Reading a nanobody interface on UPF0235 protein ENT25_14360, swap by swap

A glycine just past the end of a helix is the landmark of this site. Having no side chain, it leaves its backbone exposed, with a valine and a proline following it and a second helix nearby. The target is UPF0235 protein ENT25_14360 from a Desulfobacterales bacterium, possibly just one domain of it, and the binder is a 124-residue nanobody.

Target sequence: METEALIRVKVTPRSSKNRIAGKEKGVYRVKVTSAPVEGKANDALIALLAEELGVPKRDIEVVSGKTGRLKRVRIRGMSEVAVTQVLDAKSQEQKARS

Starting nanobody: QVQLVESGGGLVQAGGSLRLSCAASERTSSNGAMGWFRQAPGKEREFVAAIFGSGVLTDYADSVKGRFTISRDNNKNTISLQMNSLKPEDTAVYYCAAGKYWYRLRDPNRVEHWGQGTQVTVSS

Predicted structure:
Amino acid sequence: METEALIRVKVTPRSSKNRIAGKEKGVYRVKVTSAPVEGKANDALIALLAEELGVPKRDIEVVSGKTGRLKRVRIRGMSEVAVTQVLDAKSQEQKARS
Amino acid sequence: QVQLVESGGGLVQAGGSLRLSCAASERTSSNGAMGWFRQAPGKEREFVAAIFGSGVLTDYADSVKGRFTISRDNNKNTISLQMNSLKPEDTAVYYCAAGKYWYRLRDPNRVEHWGQGTQVTVSS
Repeated sequence: METEALIRVKVTPRSSKNRIAGKEKGVYRVKVTSAPVEGKANDALIALLAEELGVPKRDIEVVSGKTGRLKRVRIRGMSEVAVTQVLDAKSQEQKARS
Repeated sequence: QVQLVESGGGLVQAGGSLRLSCAASERTSSNGAMGWFRQAPGKEREFVAAIFGSGVLTDYADSVKGRFTISRDNNKNTISLQMNSLKPEDTAVYYCAAGKYWYRLRDPNRVEHWGQGTQVTVSS
């Protein structure tokens, strides 16, 4: 109920697939296939995070940077420690492939 | 429809070990979180352990911490529960459990899929 996480992401639109691409200086690099218009990048980001974290979309909100590439995202229902453990693991998988 | 099949139950003396396995019939988003519950006769089903994703998140009931270890295989369709230092009070039917959301796996009323159960009996 009161458990939540706040993370920072940098979104790259028009990529070949949706994925967590890495982490630099505490900011997760996220690639999405959508165009950067009409909130589609934010929707793709929310859907990706919901799937990766096992959290409903309604519990994920972009709280700043809605029109920019650098965003702050709130996740309800998971602690920041748990969220970063999952996303760090995904970032290391993708980094090893690049 | 996801089906969960447990194996590895049996009879063991106190202080002994057993390893349970649970195989899911398919990999879906509805089994991203998997775990174990147990139920002794006349008692309610209780949480034992859970694992999420590739195994980066794990959780244990206080009564089994340090003695039980949950793990997940490379294809993520199978989980295991290594049970060491077994006690008579660990005697129960052990049920594999699965669901989409990590934070719901501690609540048996929120589990989306159950296995048939496997009996573990620990003699004194």

Every structure and verdict here comes from prediction, with no affinity measured. Numbering runs sequentially along each chain, without an antibody scheme, so that glycine is target G54. Swaps are always in the binder, and each design is compared with the parent sequence, meaning the best one so far.

Design 1 combines F52M and W102I. In CDR2, F52 rests against target L53, G54 and V86, while W102 in CDR3 only grazes G54. Predicted binding is worse than the parent's. The model cannot place this variant reliably, so its contacts are unknown, and losing either aromatic side chain could be responsible.

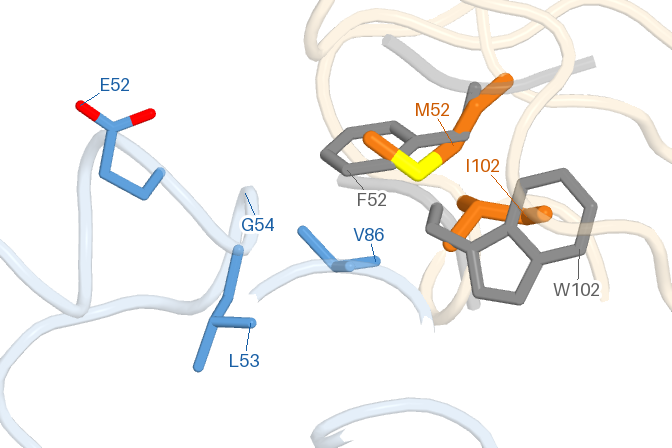
F52M and W102I near target L53, G54 and V86, with old side chains gray, new ones orange and target residues blue. Here and below, any dashes link polar atoms that lie close in one sampled model; a bond that most other predictions lack is treated as absent in the text.

Design 2 makes S29N and L57N. S29 in CDR1 brushes target E51, and L57 in CDR2 lies against A82, Q85 and V86 on the second helix. Per the model, the pair probably impairs recognition. No dependable pose emerges, but a polar amide is plausibly a poor substitute for leucine against alanine and valine.

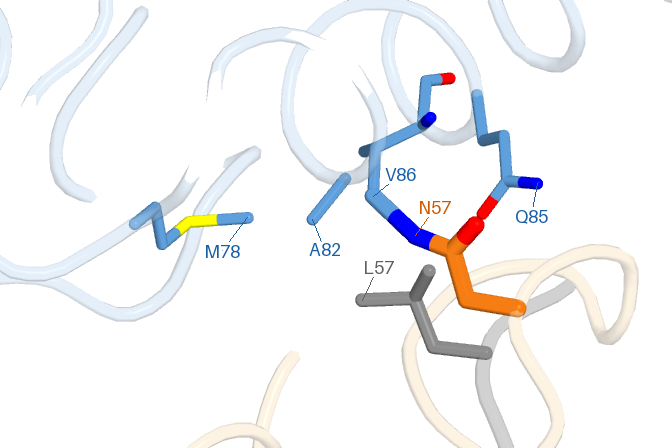
L57N beside target M78, A82, Q85 and V86.

Design 3 tries S29R, again at the light contact with target E51, and R104K, where the CDR3 arginine sits near the like charge of target R58. The binder is expected to hold the target about as firmly, so the parent stays. The pose is uncertain, though lysine would presumably preserve any repulsion.

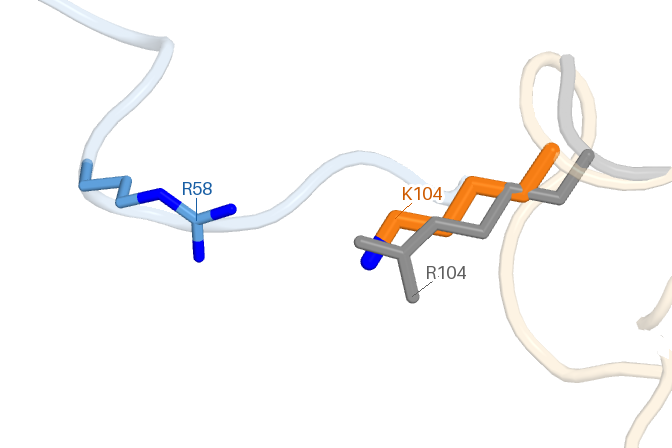
R104K next to target R58.

Design 4 pairs Y101M with R104F. Y101 in CDR3 covers target G54, V55 and P56, and R104 is the charge near target R58. Computed affinity is lower. There is no trustworthy pose, but any relief from removing the charge may be outweighed by losing the tyrosine ring.

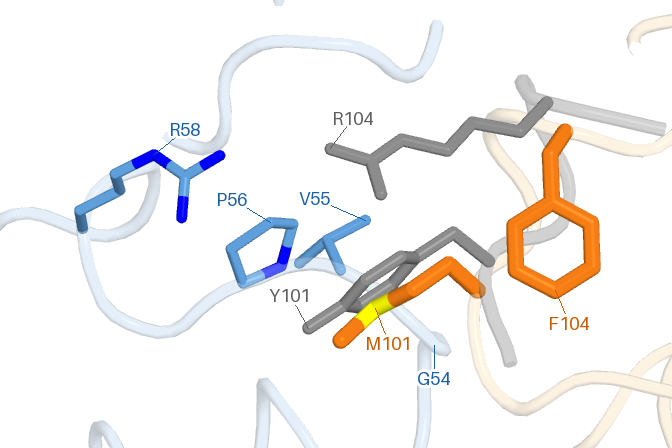
Y101M and R104F with target G54, V55, P56 and R58.

Design 5 uses F52N and Y101L, replacing the two rings that meet at target G54. Modelled binding is worse than the parent's. The geometry is unresolved, and my inference is that the smaller side chains leave this loop poorly covered.

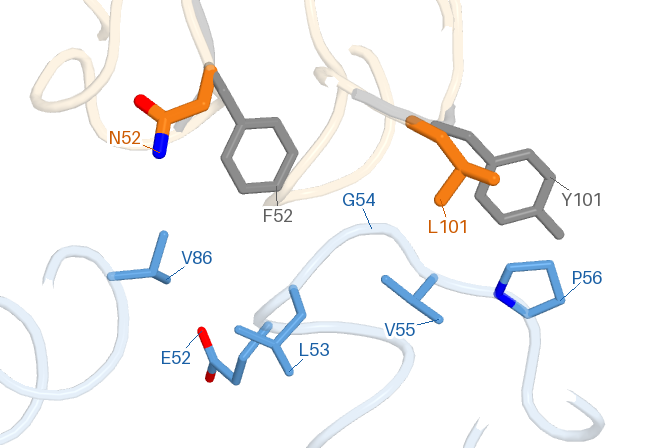
F52N and Y101L, overlaid on the parent's pose, around target L53, G54, V55 and P56.

Design 6 changes the same two rings over the target's G54 loop with F52G and Y101S. The model suggests that recognition suffers. Again it settles on no placement, and glycine and serine would offer very little packing surface.

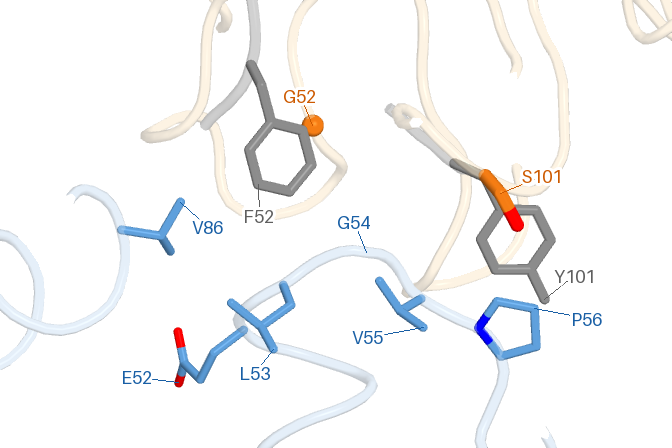
F52G and Y101S near target L53, G54, P56 and V86.

Design 7 has S29D, at the edge of target E51, and Y101N, over target G54 to P56. The predicted hold is less firm. Without a reliable structure, both the missing ring and a new negative charge near a glutamate are suspects.

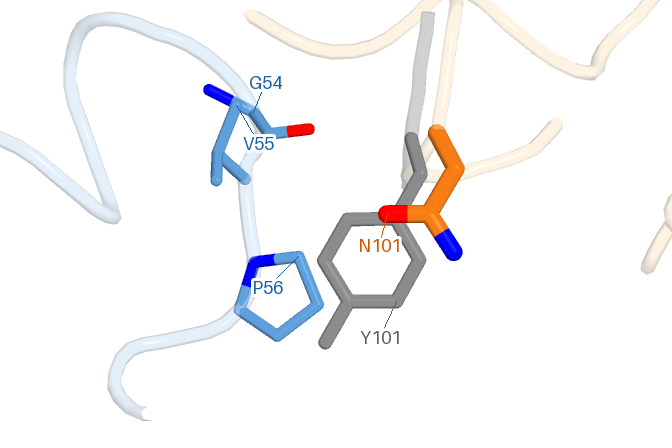
Y101N, overlaid on the parent's pose, above target G54, V55 and P56.

Design 8 brings S54N, Y103N and R104Y. Binder S54 has no steady contact, Y103 leans on target P56, and R104 faces target R58. Predicted affinity is higher, and this becomes the parent sequence. Y104 now lies against the proline and hydrogen-bonds to R58. N103 touches target G77, W102 gains target M78, and N54 still has no regular partner. Turning a repulsion into a hydrogen bond while keeping a ring on the proline is an attractive explanation, though the three swaps cannot be separated.

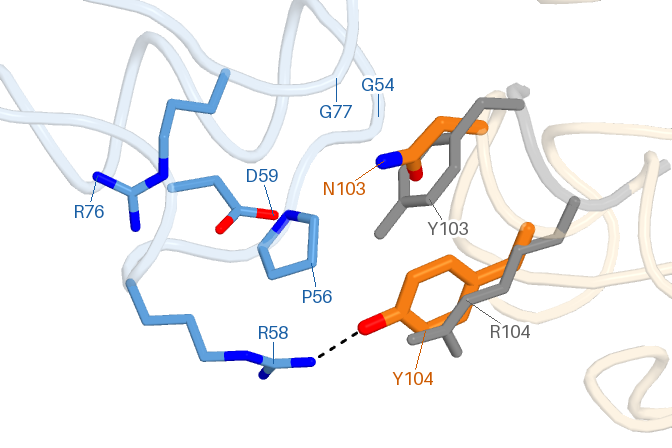
Y103N and R104Y among target P56, R58, D59 and G77.

Design 9 tests F52L and N103S. In the new parent, F52 contacts target E52, L53 and G54, and N103 contacts target G77. Binding is computed to be worse. S103 keeps G77 and adds a backbone-to-backbone hydrogen bond with target G54, while binder V56 reaches target A89 and W102 settles against G54. However, L52 only skims target E52, L53 and V86, and that looser fit may cancel the gains.

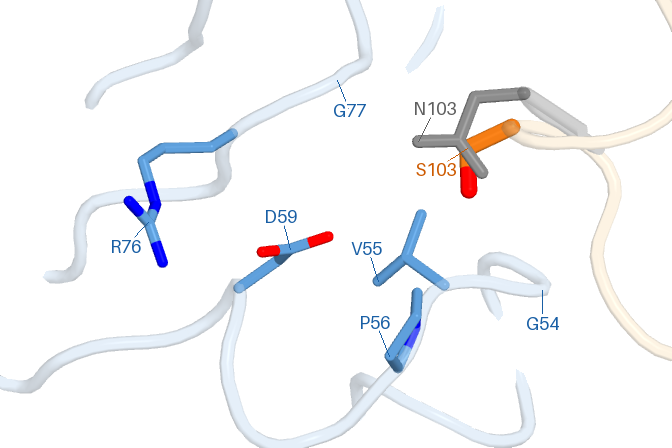
N103S with target G54, V55, P56 and G77.

Design 10 combines Y101K, over target G54 to P56, with N103Y, beside target G77. Per the model, recognition is probably much impaired. No credible pose comes out. Lysine would put a charge on a largely nonpolar patch, and the restored tyrosine at 103 might crowd Y104.

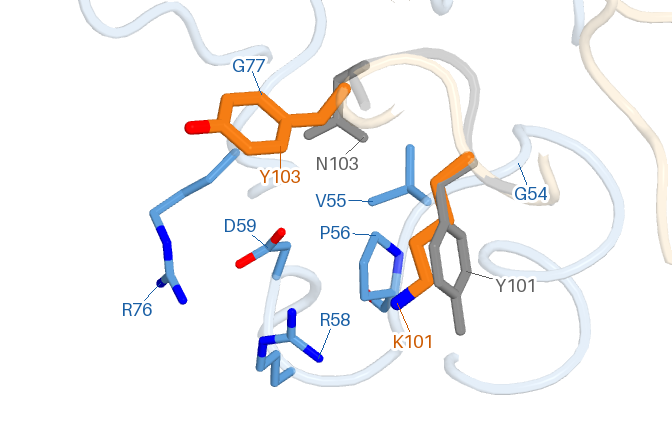
Y101K and N103Y, overlaid on the parent's pose, near target G54, P56, R58 and G77.

Design 11 makes F52L and Y101L, at the rings that together span target E52 to P56. The binder is predicted to hold far less firmly. Its placement is unclear, but the result suggests that hydrophobicity alone is insufficient here, since leucine lacks a ring's flat face.

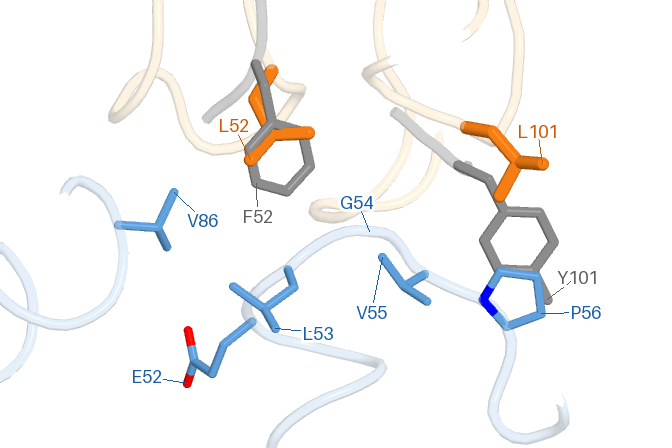
F52L and Y101L along target E52 to P56, with V86 nearby.

Design 12 pairs V56I with Y101M. Binder V56 touches target V86, and Y101 covers the target's glycine, valine and proline. Expected affinity is far lower, with no dependable structure. V56I is conservative, and Y101M also appeared in design 4, so I suspect the lost tyrosine.

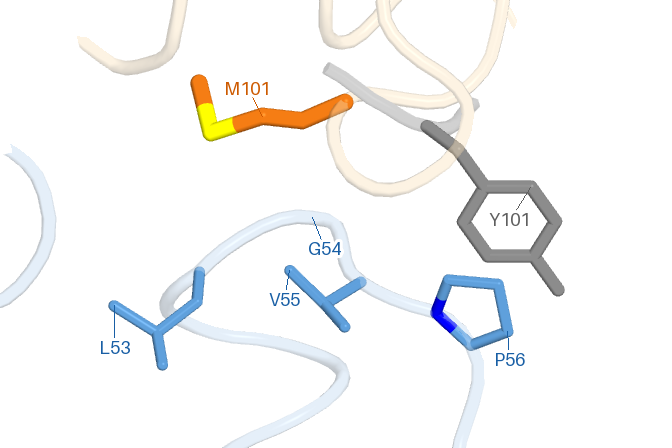
Y101M, overlaid on the parent's pose, by target L53, G54, V55 and P56.

Design 13 tries L57V and Y104L. L57 sits against target M78, A82, Q85 and V86, while Y104 contacts target P56 and R58. Predicted binding is far worse than the parent's. The pose is undetermined, but valine has less reach, and leucine cannot supply tyrosine's side-chain hydrogen bond.

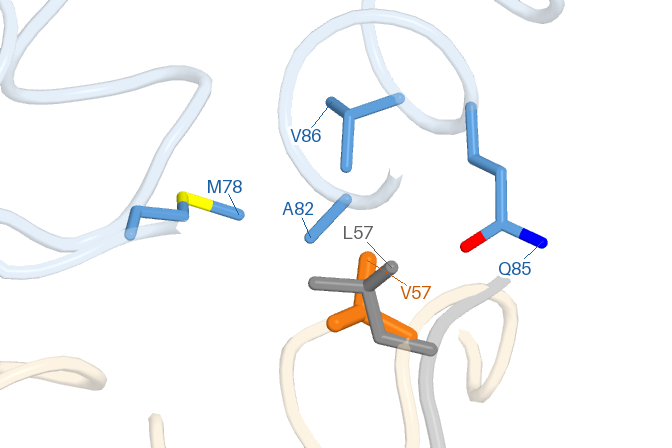
L57V facing target M78, A82, Q85 and V86.

Design 14 introduces N31Y and F52Q. N31 in CDR1 has no steady contact, and F52 rests on target E52, L53 and G54. The model indicates enhanced recognition, so both swaps enter the parent sequence. Q52 hydrogen-bonds to the backbone of target L53. N103 picks up target V55 and a hydrogen bond to the backbone of target R76, while Y31 finds no lasting partner. Helix ends expose backbone carbonyls, and glutamine may have the reach and polarity to use one. A ring at 52 is evidently optional in the model.

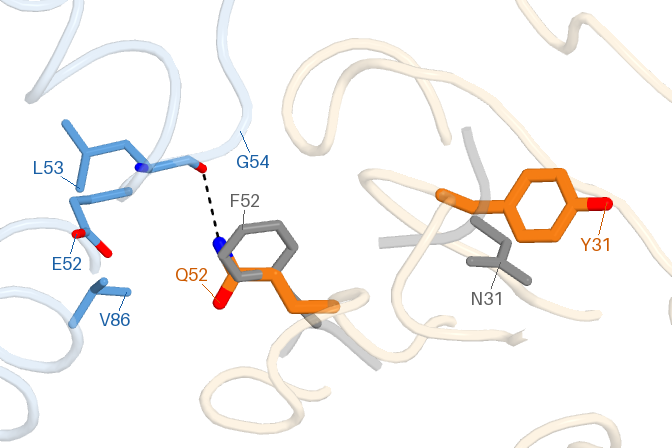
N31Y and F52Q, with target E52, L53, G54 and V86.

Design 15 makes Y31G and N103S. Y31 has no regular contact, while N103 touches target V55 and G77 and hydrogen-bonds to target D59 and the R76 backbone. The modelled hold is far firmer, making this the new parent. G31 forms a backbone-to-backbone hydrogen bond with target E51, and S103 forms one with target G54 while still touching G77. Binder S30 gains a hydrogen bond to target E52. Glycine may let CDR1 approach the helix more closely. N103S also featured in design 9, so its value either depends on context or was masked there by F52L.

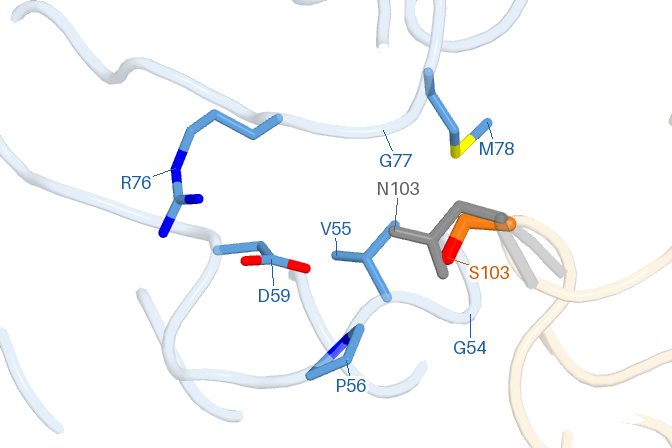
N103S amid target G54, D59, R76, G77 and M78.

Design 16 uses L57Q and S103L. L57 contacts target A82, Q85 and V86, and S103 has its backbone bond to target G54 and its contact with G77. Computed affinity is far lower. Q57 retains only V86 and L103 only G77. Binder V56 also loses target A89, and W102 loses target M78. Weaker packing along the second helix is a likely contributor.

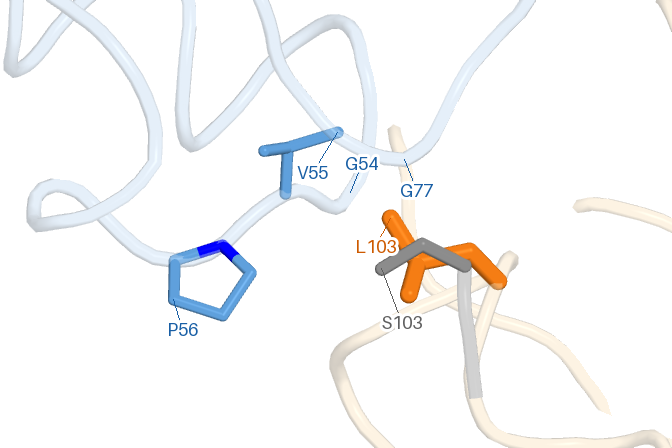
S103L near target G54, V55, P56 and G77.

Design 17 combines T28I, at a CDR1 position without steady contact, and S103R, at the serine that meets target G54 and G77. Predicted binding is on par with the parent's, and the parent stays. I28 remains unengaged. R103 keeps G77 and forms a salt bridge with target D59, perhaps offsetting the lost G54 bond and W102's lost contact with M78. Position 103 can apparently accommodate a long side chain, which adds to the suspicion on L57Q in design 16.

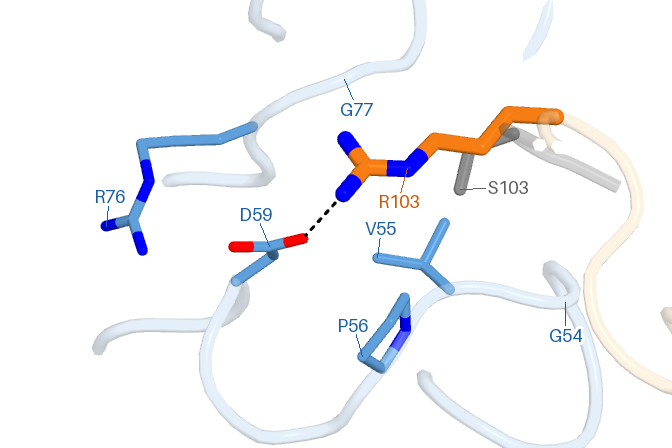
S103R with target G54, D59, R76 and G77.

The best overall is design 15, carrying N31G, F52Q, S54N, Y103S and R104Y relative to the start. Its predicted binding is far better than the starting nanobody's, and its modelled interface is confident.

Final nanobody: QVQLVESGGGLVQAGGSLRLSCAASERTSSGGAMGWFRQAPGKEREFVAAIQGNGVLTDYADSVKGRFTISRDNNKNTISLQMNSLKPEDTAVYYCAAGKYWSYLRDPNRVEHWGQGTQVTVSS

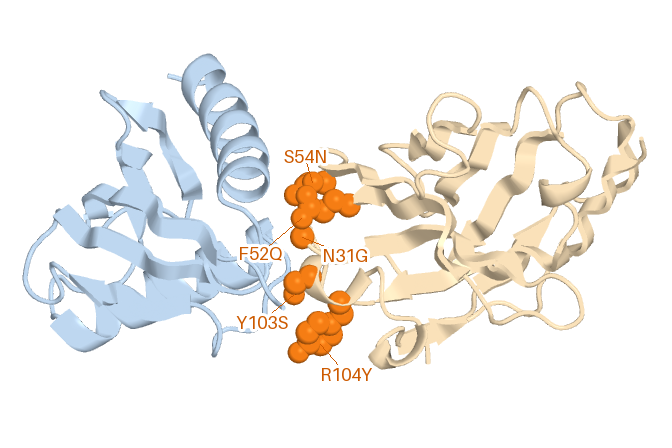
The whole final complex, with the target pale blue, the binder pale orange and side chains that differ from the start as orange spheres.

So what does this target want? Since every design changes several residues, the advice for each position is inferred. The predictions favor tyrosine at binder 101 over target G54 to P56, and another at 104 to meet target P56 and R58. Against the helix bearing target A82 to A89, they favor nonpolar packing from binder L57 and V56.

Around the end of the other helix, they favor hydrogen bonds to the target's backbone. In the final model, binder G31 bonds to E51, N54 to E52, Q52 to L53, and both W102 and S103 to G54. Binder S30 adds bonds to target E51 and E52, and W102 also rests on target M78. At 103, serine works well, and an arginine reaching target D59 appears comparable.

The predictions argue against replacing Y101 or shortening L57 or making it polar, since every design that does so fares worse. A positive charge at 104, next to target R58, also looks best avoided. At 52, glutamine is the only replacement tried that appears in an improved design.